The site on holo-[acyl-carrier-protein] synthase from Spiroplasma posed a problem of mixed chemistry. Aromatic side chains lay among charged residues and stretches of loop, so a binder had to cover nonpolar surface without leaving polar groups cut off from both water and a partner. A 91-residue minibinder was altered against this site one change at a time, each made on the running best. All structures and binding effects described here were predicted by computation, not measured in a laboratory.

The target sequence was: MKNVGIDIIEINRMQLKPEFIKRYLSQEEWKEFQTLATEFSKKQFLASKWALKEAIYKALPSEHLVFDQINITENEYGQPTVKIKDYQISLSLSHNQTNVVAIAICH

The starting binder sequence was: NEDDLSREELEELLEKADKYIEVVENRGSEEEMDQAWDLANELVKKMGGGYPMASEVFDFDSDDQSDDAIYDRLAKWLKKKRARILELLAQ

In silico complex, binder last:
Amino acid sequence: MKNVGIDIIEINRMQLKPEFIKRYLSQEEWKEFQTLATEFSKKQFLASKWALKEAIYKALPSEHLVFDQINITENEYGQPTVKIKDYQISLSLSHNQTNVVAIAICH
Amino acid sequence: NEDDLSREELEELLEKADKYIEVVENRGSEEEMDQAWDLANELVKKMGGGYPMASEVFDFDSDDQSDDAIYDRLAKWLKKKRARILELLAQ
């Protein structure tokens, strides 16, 4: 799909080794990750960022994206946002106790 | 874009690929491994195929999430890019 990406990931599959985490988190996301207190919140954070970045890549496959250069932030409504060139990208995330689902739409 | 790479750029990337495939297979120092990850990112930016570099290497669907499995998948991914570099040099 060239304009829509979706991804699902199991939270408990995420590893907590810093060497690996740094390869798909931006510097700002890494700093936020380090503030998290519990193993579950850490794994949910990682799964969320991963799922969002996978969805973004699937929506923009021609962009040669490198995950640690993608910085996901939140807007005033608590929705995930991203800035990549001049693309208009809508993101959404949902999760339960075990899985995260993310969608990216490039308008 | 891999089509925009000059012959000199491809040869430089080939030398790096040869070096860092060996580093990863030998589980080099922390600094050497960081440089190997930097090469992987450079190859994504210059040649494309970032999907599935992170997905292929970390492969969260796999039953094997050991450090060795991740390093083996990184080495395999680098070898695929090396093979692509050789194809481009042969054109």

In the starting model, the binder's F58 and F60 lay against a largely aromatic patch that included the target's F20, Y24 and W50. Binder helix 2 ran past the target's R23 and V66, helix 3 faced its W50 and F67, and helix 4 met its K17, E19 and F20.

In round 1, S55->H in binder helix 3 left predicted binding unchanged. Serine had formed a hydrogen bond to the target's E54, and histidine kept that bond while also resting against the glutamate. The extra contact brought no evident benefit, and the starting design remained the running best.

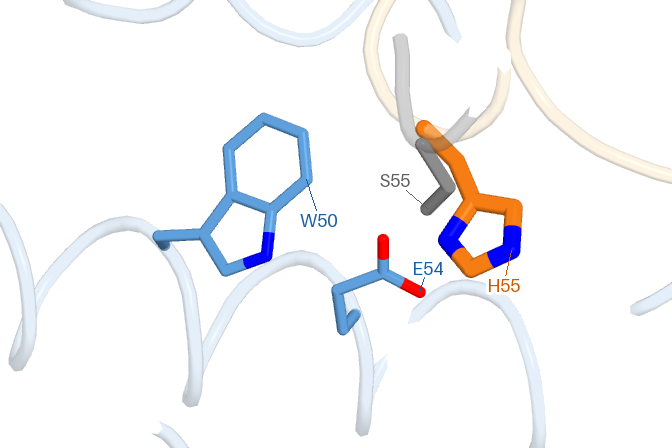
The S55->H change is shown with the old side chain in gray, the new one in orange, and the target's W50 and E54 in blue. Each close-up shows one of several predicted models, with close polar atoms joined by dashes; the description keeps to bonds found in a majority of the models.

Round 2 introduced A54->E, also in helix 3, and the modelled interaction became much stronger. Alanine had touched the target's W50 and F67. Glutamate preserved both contacts and added a hydrogen bond to the F67 backbone. Plausibly, its methylene groups suited the aromatic rings while its carboxylate satisfied a backbone amide, although hydrogen bonds elsewhere shifted too. The change was carried forward.

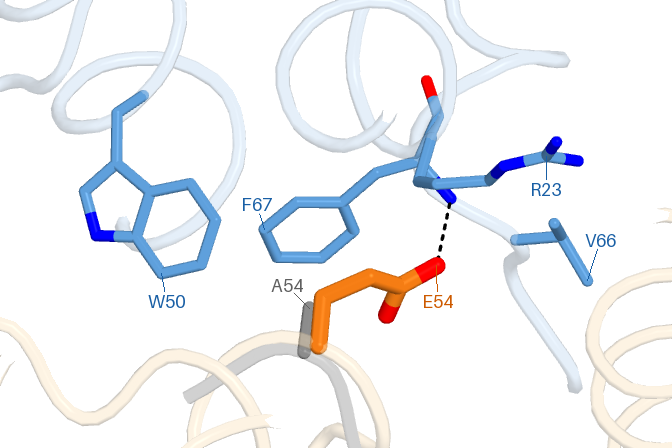
The A54->E change is shown with the target's R23, W50, V66 and F67.

With E54->P in round 3, the binder was far inferior by the score. Proline still lay against the target's W50 and F67, but the hydrogen bond to the F67 backbone was gone. Its ring offered no polar group and may also have constrained helix 3 unfavorably. Glutamate was retained.

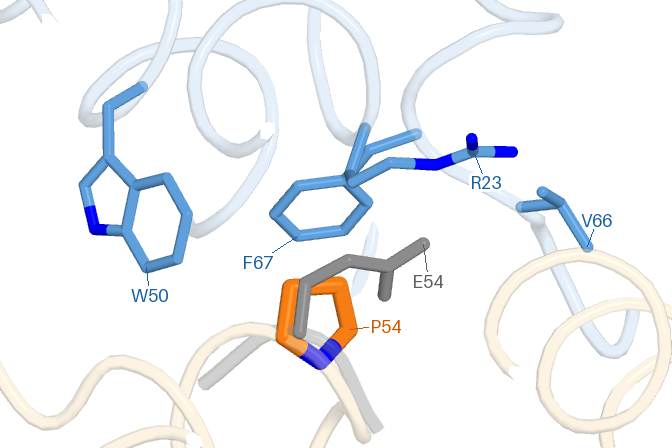
The binder's E54->P change appears beside the target's R23, W50, V66 and F67.

Round 4 made W37->F in helix 2, and predicted binding improved. Both rings contacted the target's F20 and R23, so the local contacts did not explain the gain. The smaller ring may have let the binder settle differently: its V44 gained a backbone hydrogen bond to the target's H64, and its Q65 traded hydrogen bonds with the target's Q15 for a backbone bond to K17. This design became the running best.

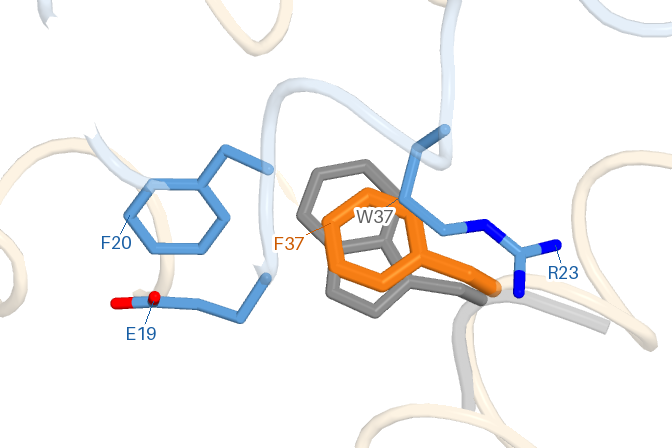
The W37->F change is shown with the target's E19, F20 and R23.

In round 5, P52->S, in the loop before helix 3, was computed to be favorable. Serine touched the target's Y57 and F67, as proline had. The neighboring binder residue Y51 gained a backbone hydrogen bond to Y57, while the binder's V44 and S55 lost their bonds to the target's H64 and E54, respectively. Removing the proline ring may have freed the loop to fit better. Serine was kept.

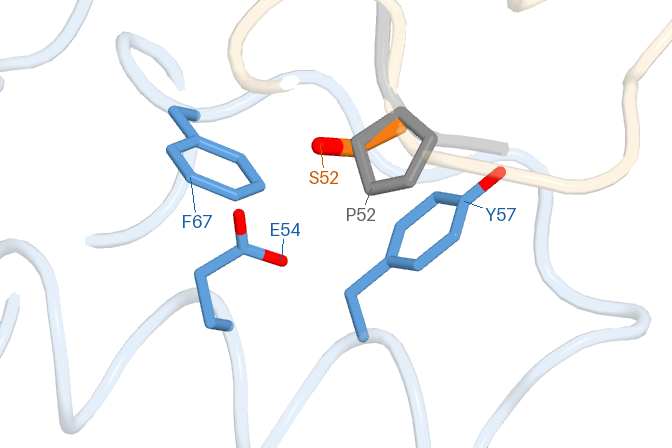
The P52->S change is shown with the target's E54, Y57 and F67.

Round 6 tested S55->V, which reduced predicted binding. Serine by now only grazed the target's W50 and E54, whereas valine pressed against both, and the backbone bond from binder Y51 to target Y57 disappeared. A nonpolar side chain branched close to the backbone may have fitted poorly in a helix beside a carboxylate. The change was discarded.

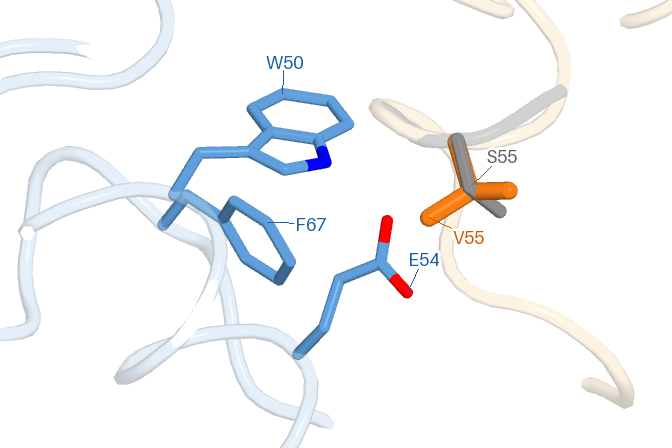
The S55->V change appears with the target's W50, E54 and F67.

Round 7 restored tryptophan through F37->W, and the design was about level with the running best by the score. Either ring contacted the target's F20 and R23, while the salt bridge to R23 passed from the binder's D38 to its D34. The earlier advantage of phenylalanine may therefore have depended on the rest of the binder, which now carried S52. Phenylalanine stayed.

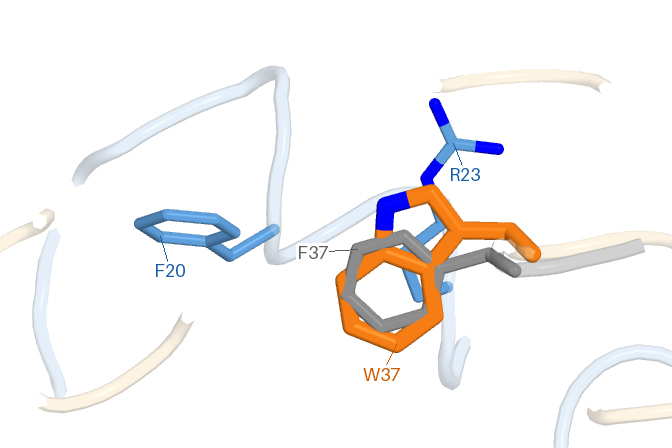
The F37->W change is shown with the target's F20 and R23.

After Y51->M in round 8, the modelled interaction was essentially as strong as before. This loop tyrosine had held the target's Y57 through a backbone hydrogen bond, and methionine made only glancing contact. Neither the ring nor that bond seemed essential at this stage, but the change was not adopted.

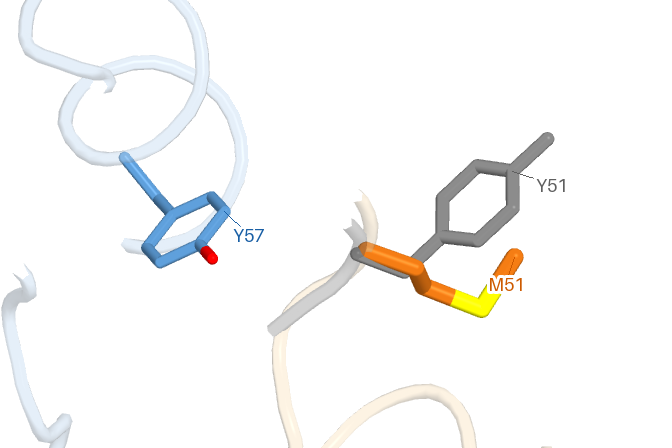
The Y51->M change is shown beside the target's Y57.

In round 9, G50->S in the same loop was computed to be neutral. Glycine's backbone hydrogen bond to the target's Y57 gave way to a marginal contact, suggesting that this bond, too, was dispensable. The running best kept glycine.

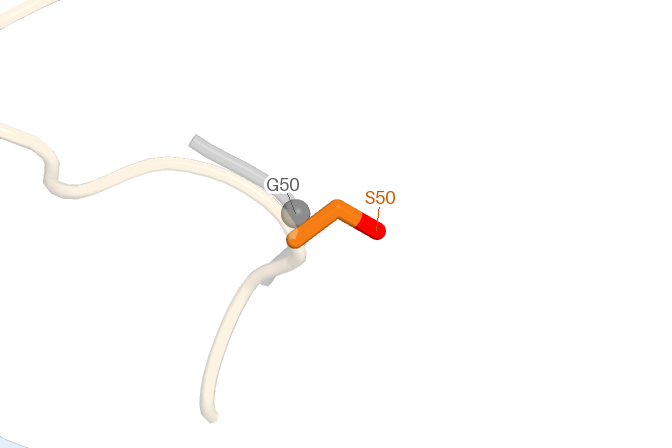
The G50->S change is shown with no target residue near enough to draw.

Round 10 placed D67->H in helix 4, with no appreciable effect on predicted binding. Aspartate had touched the target's F20 and formed a salt bridge with K17, but sat near the like charge of E19. Histidine contacted all three and hydrogen-bonded to E19. Relief of repulsion may have offset the lost salt bridge, and aspartate was retained.

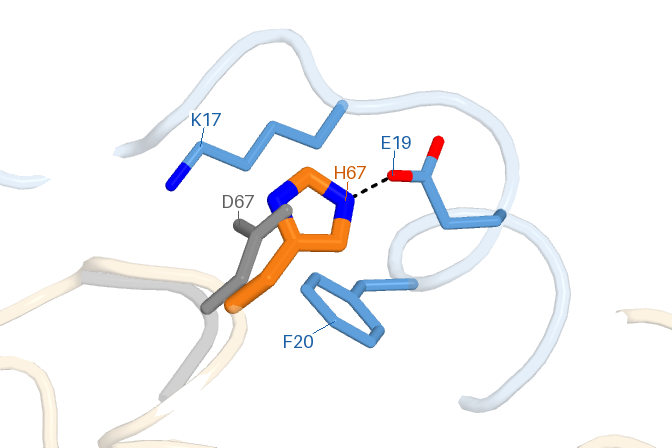
The D67->H change appears with the target's K17, E19 and F20.

The Q35->E change of round 11 was neither superior nor inferior by the score. This helix 2 position had no persistent target contact with either side chain, which probably explained its indifference to charge. A new hydrogen bond from binder K45 to target Q69 brought no evident gain, and the running best stood.

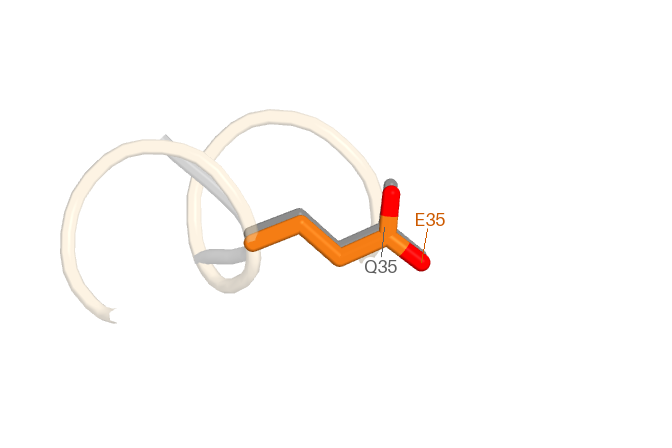
The Q35->E change is shown without target residues, none being close enough.

Round 12 shortened a side chain in the loop before helix 4 with Q65->N, and predicted binding was unchanged. Glutamine had rested on the target's Q15 and made a backbone hydrogen bond to K17, whereas asparagine made backbone bonds to both. The apparently even trade was not kept.

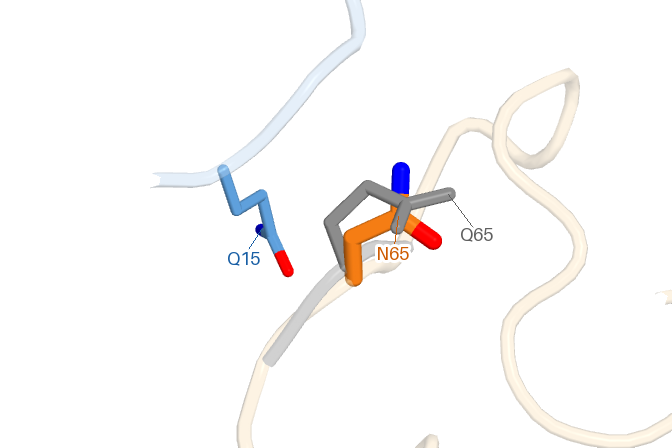
The Q65->N change is shown beside the target's Q15.

In round 13, Q65->L left the modelled interaction about as strong. Leucine preserved the contact with the target's Q15 and the backbone bond to K17, and added a backbone bond to Q15. This position seemed to act mainly through its main chain, which would explain its tolerance of both polar and nonpolar side chains. Glutamine remained.

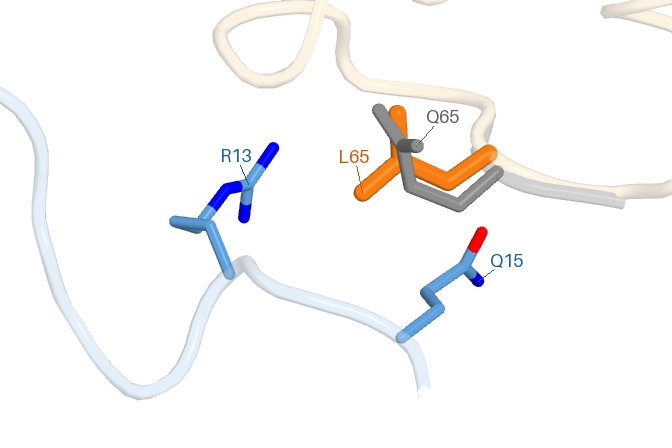
The Q65->L change is shown with the target's R13 and Q15.

Round 14 applied E54->L to binder helix 3, a change computed to be unfavorable. Leucine touched the target's R23 and Y24 as well as W50 and F67, but could not hydrogen-bond to the F67 backbone. Bonds from binder N41 to target D68, and from binder G50 and Y51 to target Y57, also vanished. Wider nonpolar contact apparently could not replace the carboxylate, so glutamate stayed.

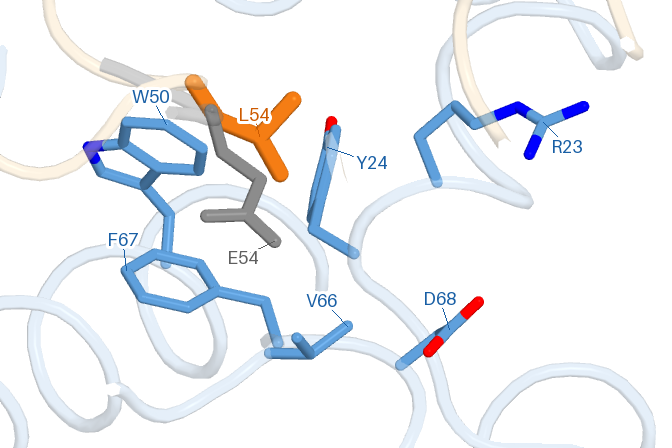
The binder's E54->L change appears among the target's R23, Y24, W50, V66, F67 and D68.

With G50->W in round 15, predicted binding stayed about the same. The backbone bond to the target's Y57 was lost, and the large indole scarcely reached that residue. The side chain probably pointed away from the interface, and it was not carried forward.

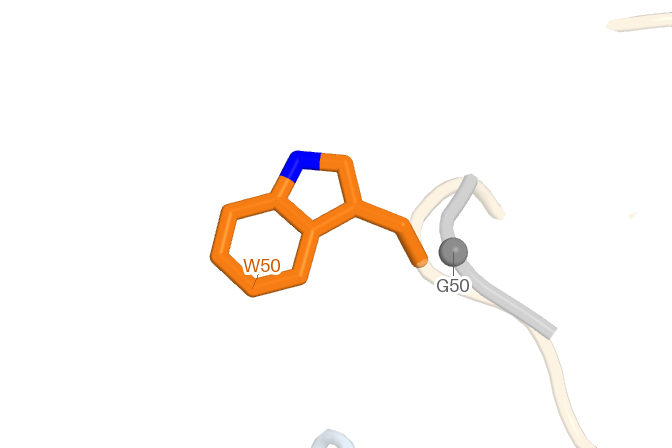
The G50->W change is shown with no target residue close enough to draw.

Round 16 brought E54->N into the binder, and the modelled interaction became much weaker. Asparagine kept the contacts with the target's W50 and F67 and the bond to the F67 backbone, and even added one to the R23 backbone. Among other shifts, binder G49 lost its backbone bond to target Y57, and binder S52 lost contact with F67. A hydrogen bond to F67 was thus not sufficient. Glutamate, which was retained, may have owed its advantage to its longer reach, its charge or both.

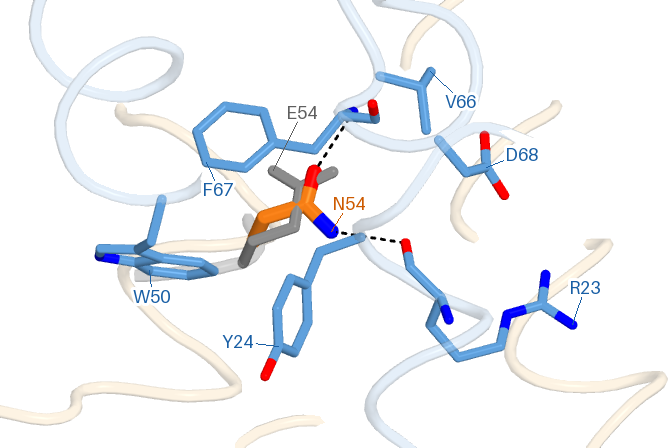
The binder's E54->N change is shown with the target's R23, Y24, W50, V66, F67 and D68.

In round 17, K46->M in helix 2 was computed to be neutral. Lysine and methionine each only brushed the target's H64, so the positive charge probably contributed little there. The running best kept lysine.

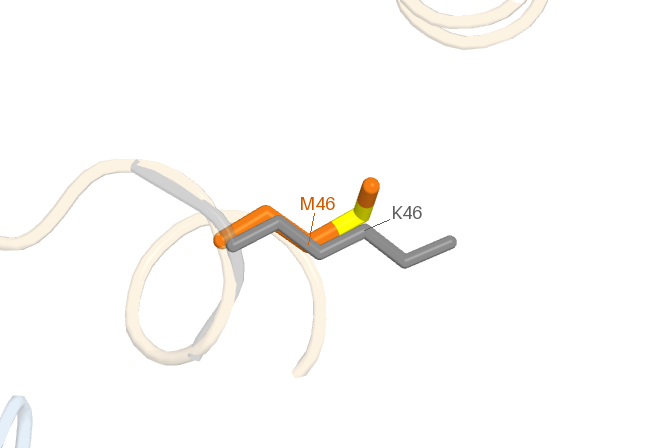
The K46->M change is shown without target residues, none lying near enough.

Round 18 tried D34->I, also in helix 2, and the two designs were comparable by the score. Aspartate had formed a salt bridge with the target's R23 in the starting model, but hardly touched it in the running best, and isoleucine did no more. There was apparently little to lose, and the change was set aside.

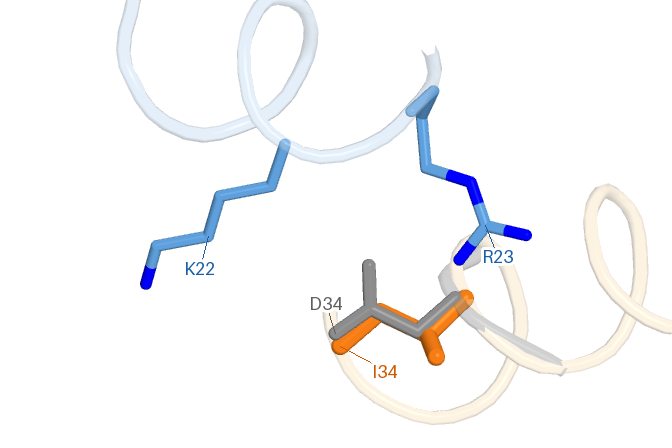
The D34->I change appears with the target's K22 and R23.

In round 19, S55->E left predicted binding unchanged. Serine's faint contact with the target's W50 and E54 was replaced by a negative charge close to that same E54. The contacts did not explain why this carried no penalty, although a flexible glutamate may have remained solvated. Serine was retained.

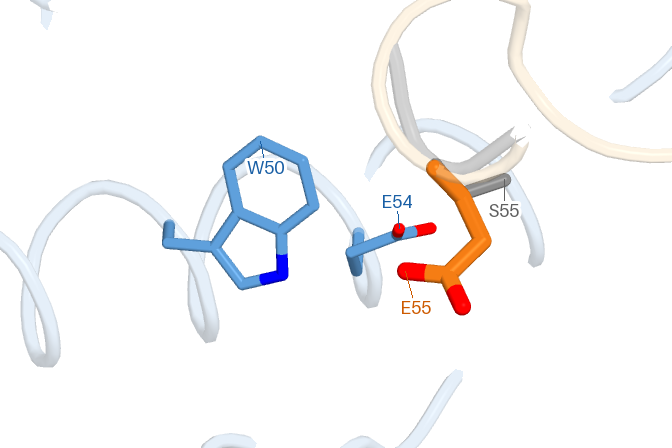
The S55->E change is shown with the target's W50 and E54.

The best design overall carried W37->F + P52->S + A54->E. It was far superior to the starting binder by the score, and its interface was predicted with confidence.

Its sequence was: NEDDLSREELEELLEKADKYIEVVENRGSEEEMDQAFDLANELVKKMGGGYSMESEVFDFDSDDQSDDAIYDRLAKWLKKKRARILELLAQ

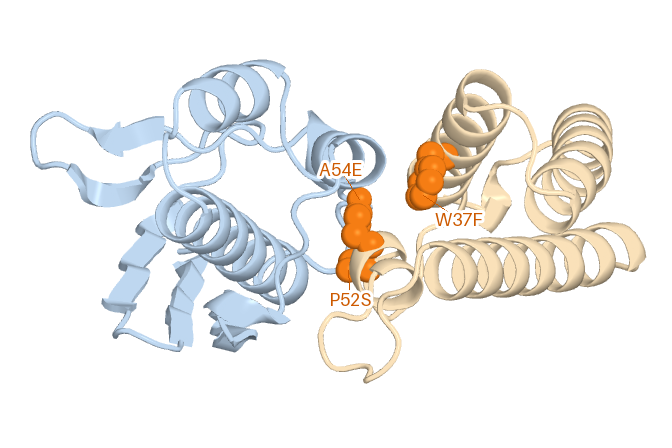
The whole final complex is shown with the target in pale blue, the binder in pale orange, and the side chains that differ from the start as orange spheres.

Taken together, the predictions favored a binder that covered the target's aromatic surface and supplied a well-placed polar group beside it. Binder F58 and F60 together lay on the target's I9, M14, F20, Y24 and W50, while binder F37, I70 and Y71 gathered around F20. Binder N41, V44 and K45 covered the target's V66, and binder D38 and D67 paired with the target's R23 and K17. Of these positions, only 37 and 67 were varied, so the importance of the others was inferred from the model alone. The clearest preference was for glutamate at binder position 54, lying against the target's W50 and F67 and bonding to the F67 backbone. Serine was favored over proline at position 52, and position 37 suited an aromatic ring, with phenylalanine ahead of tryptophan in only one of two comparisons.

The predictions argued against alanine, proline, leucine or asparagine at binder position 54, and against valine at position 55, where polar side chains were tolerated. Binder positions 34, 35, 46, 50, 51, 65 and 67 accepted the replacements tried without benefit. Added contacts alone were a poor guide at this site, since several changes that touched more of the target reduced predicted binding.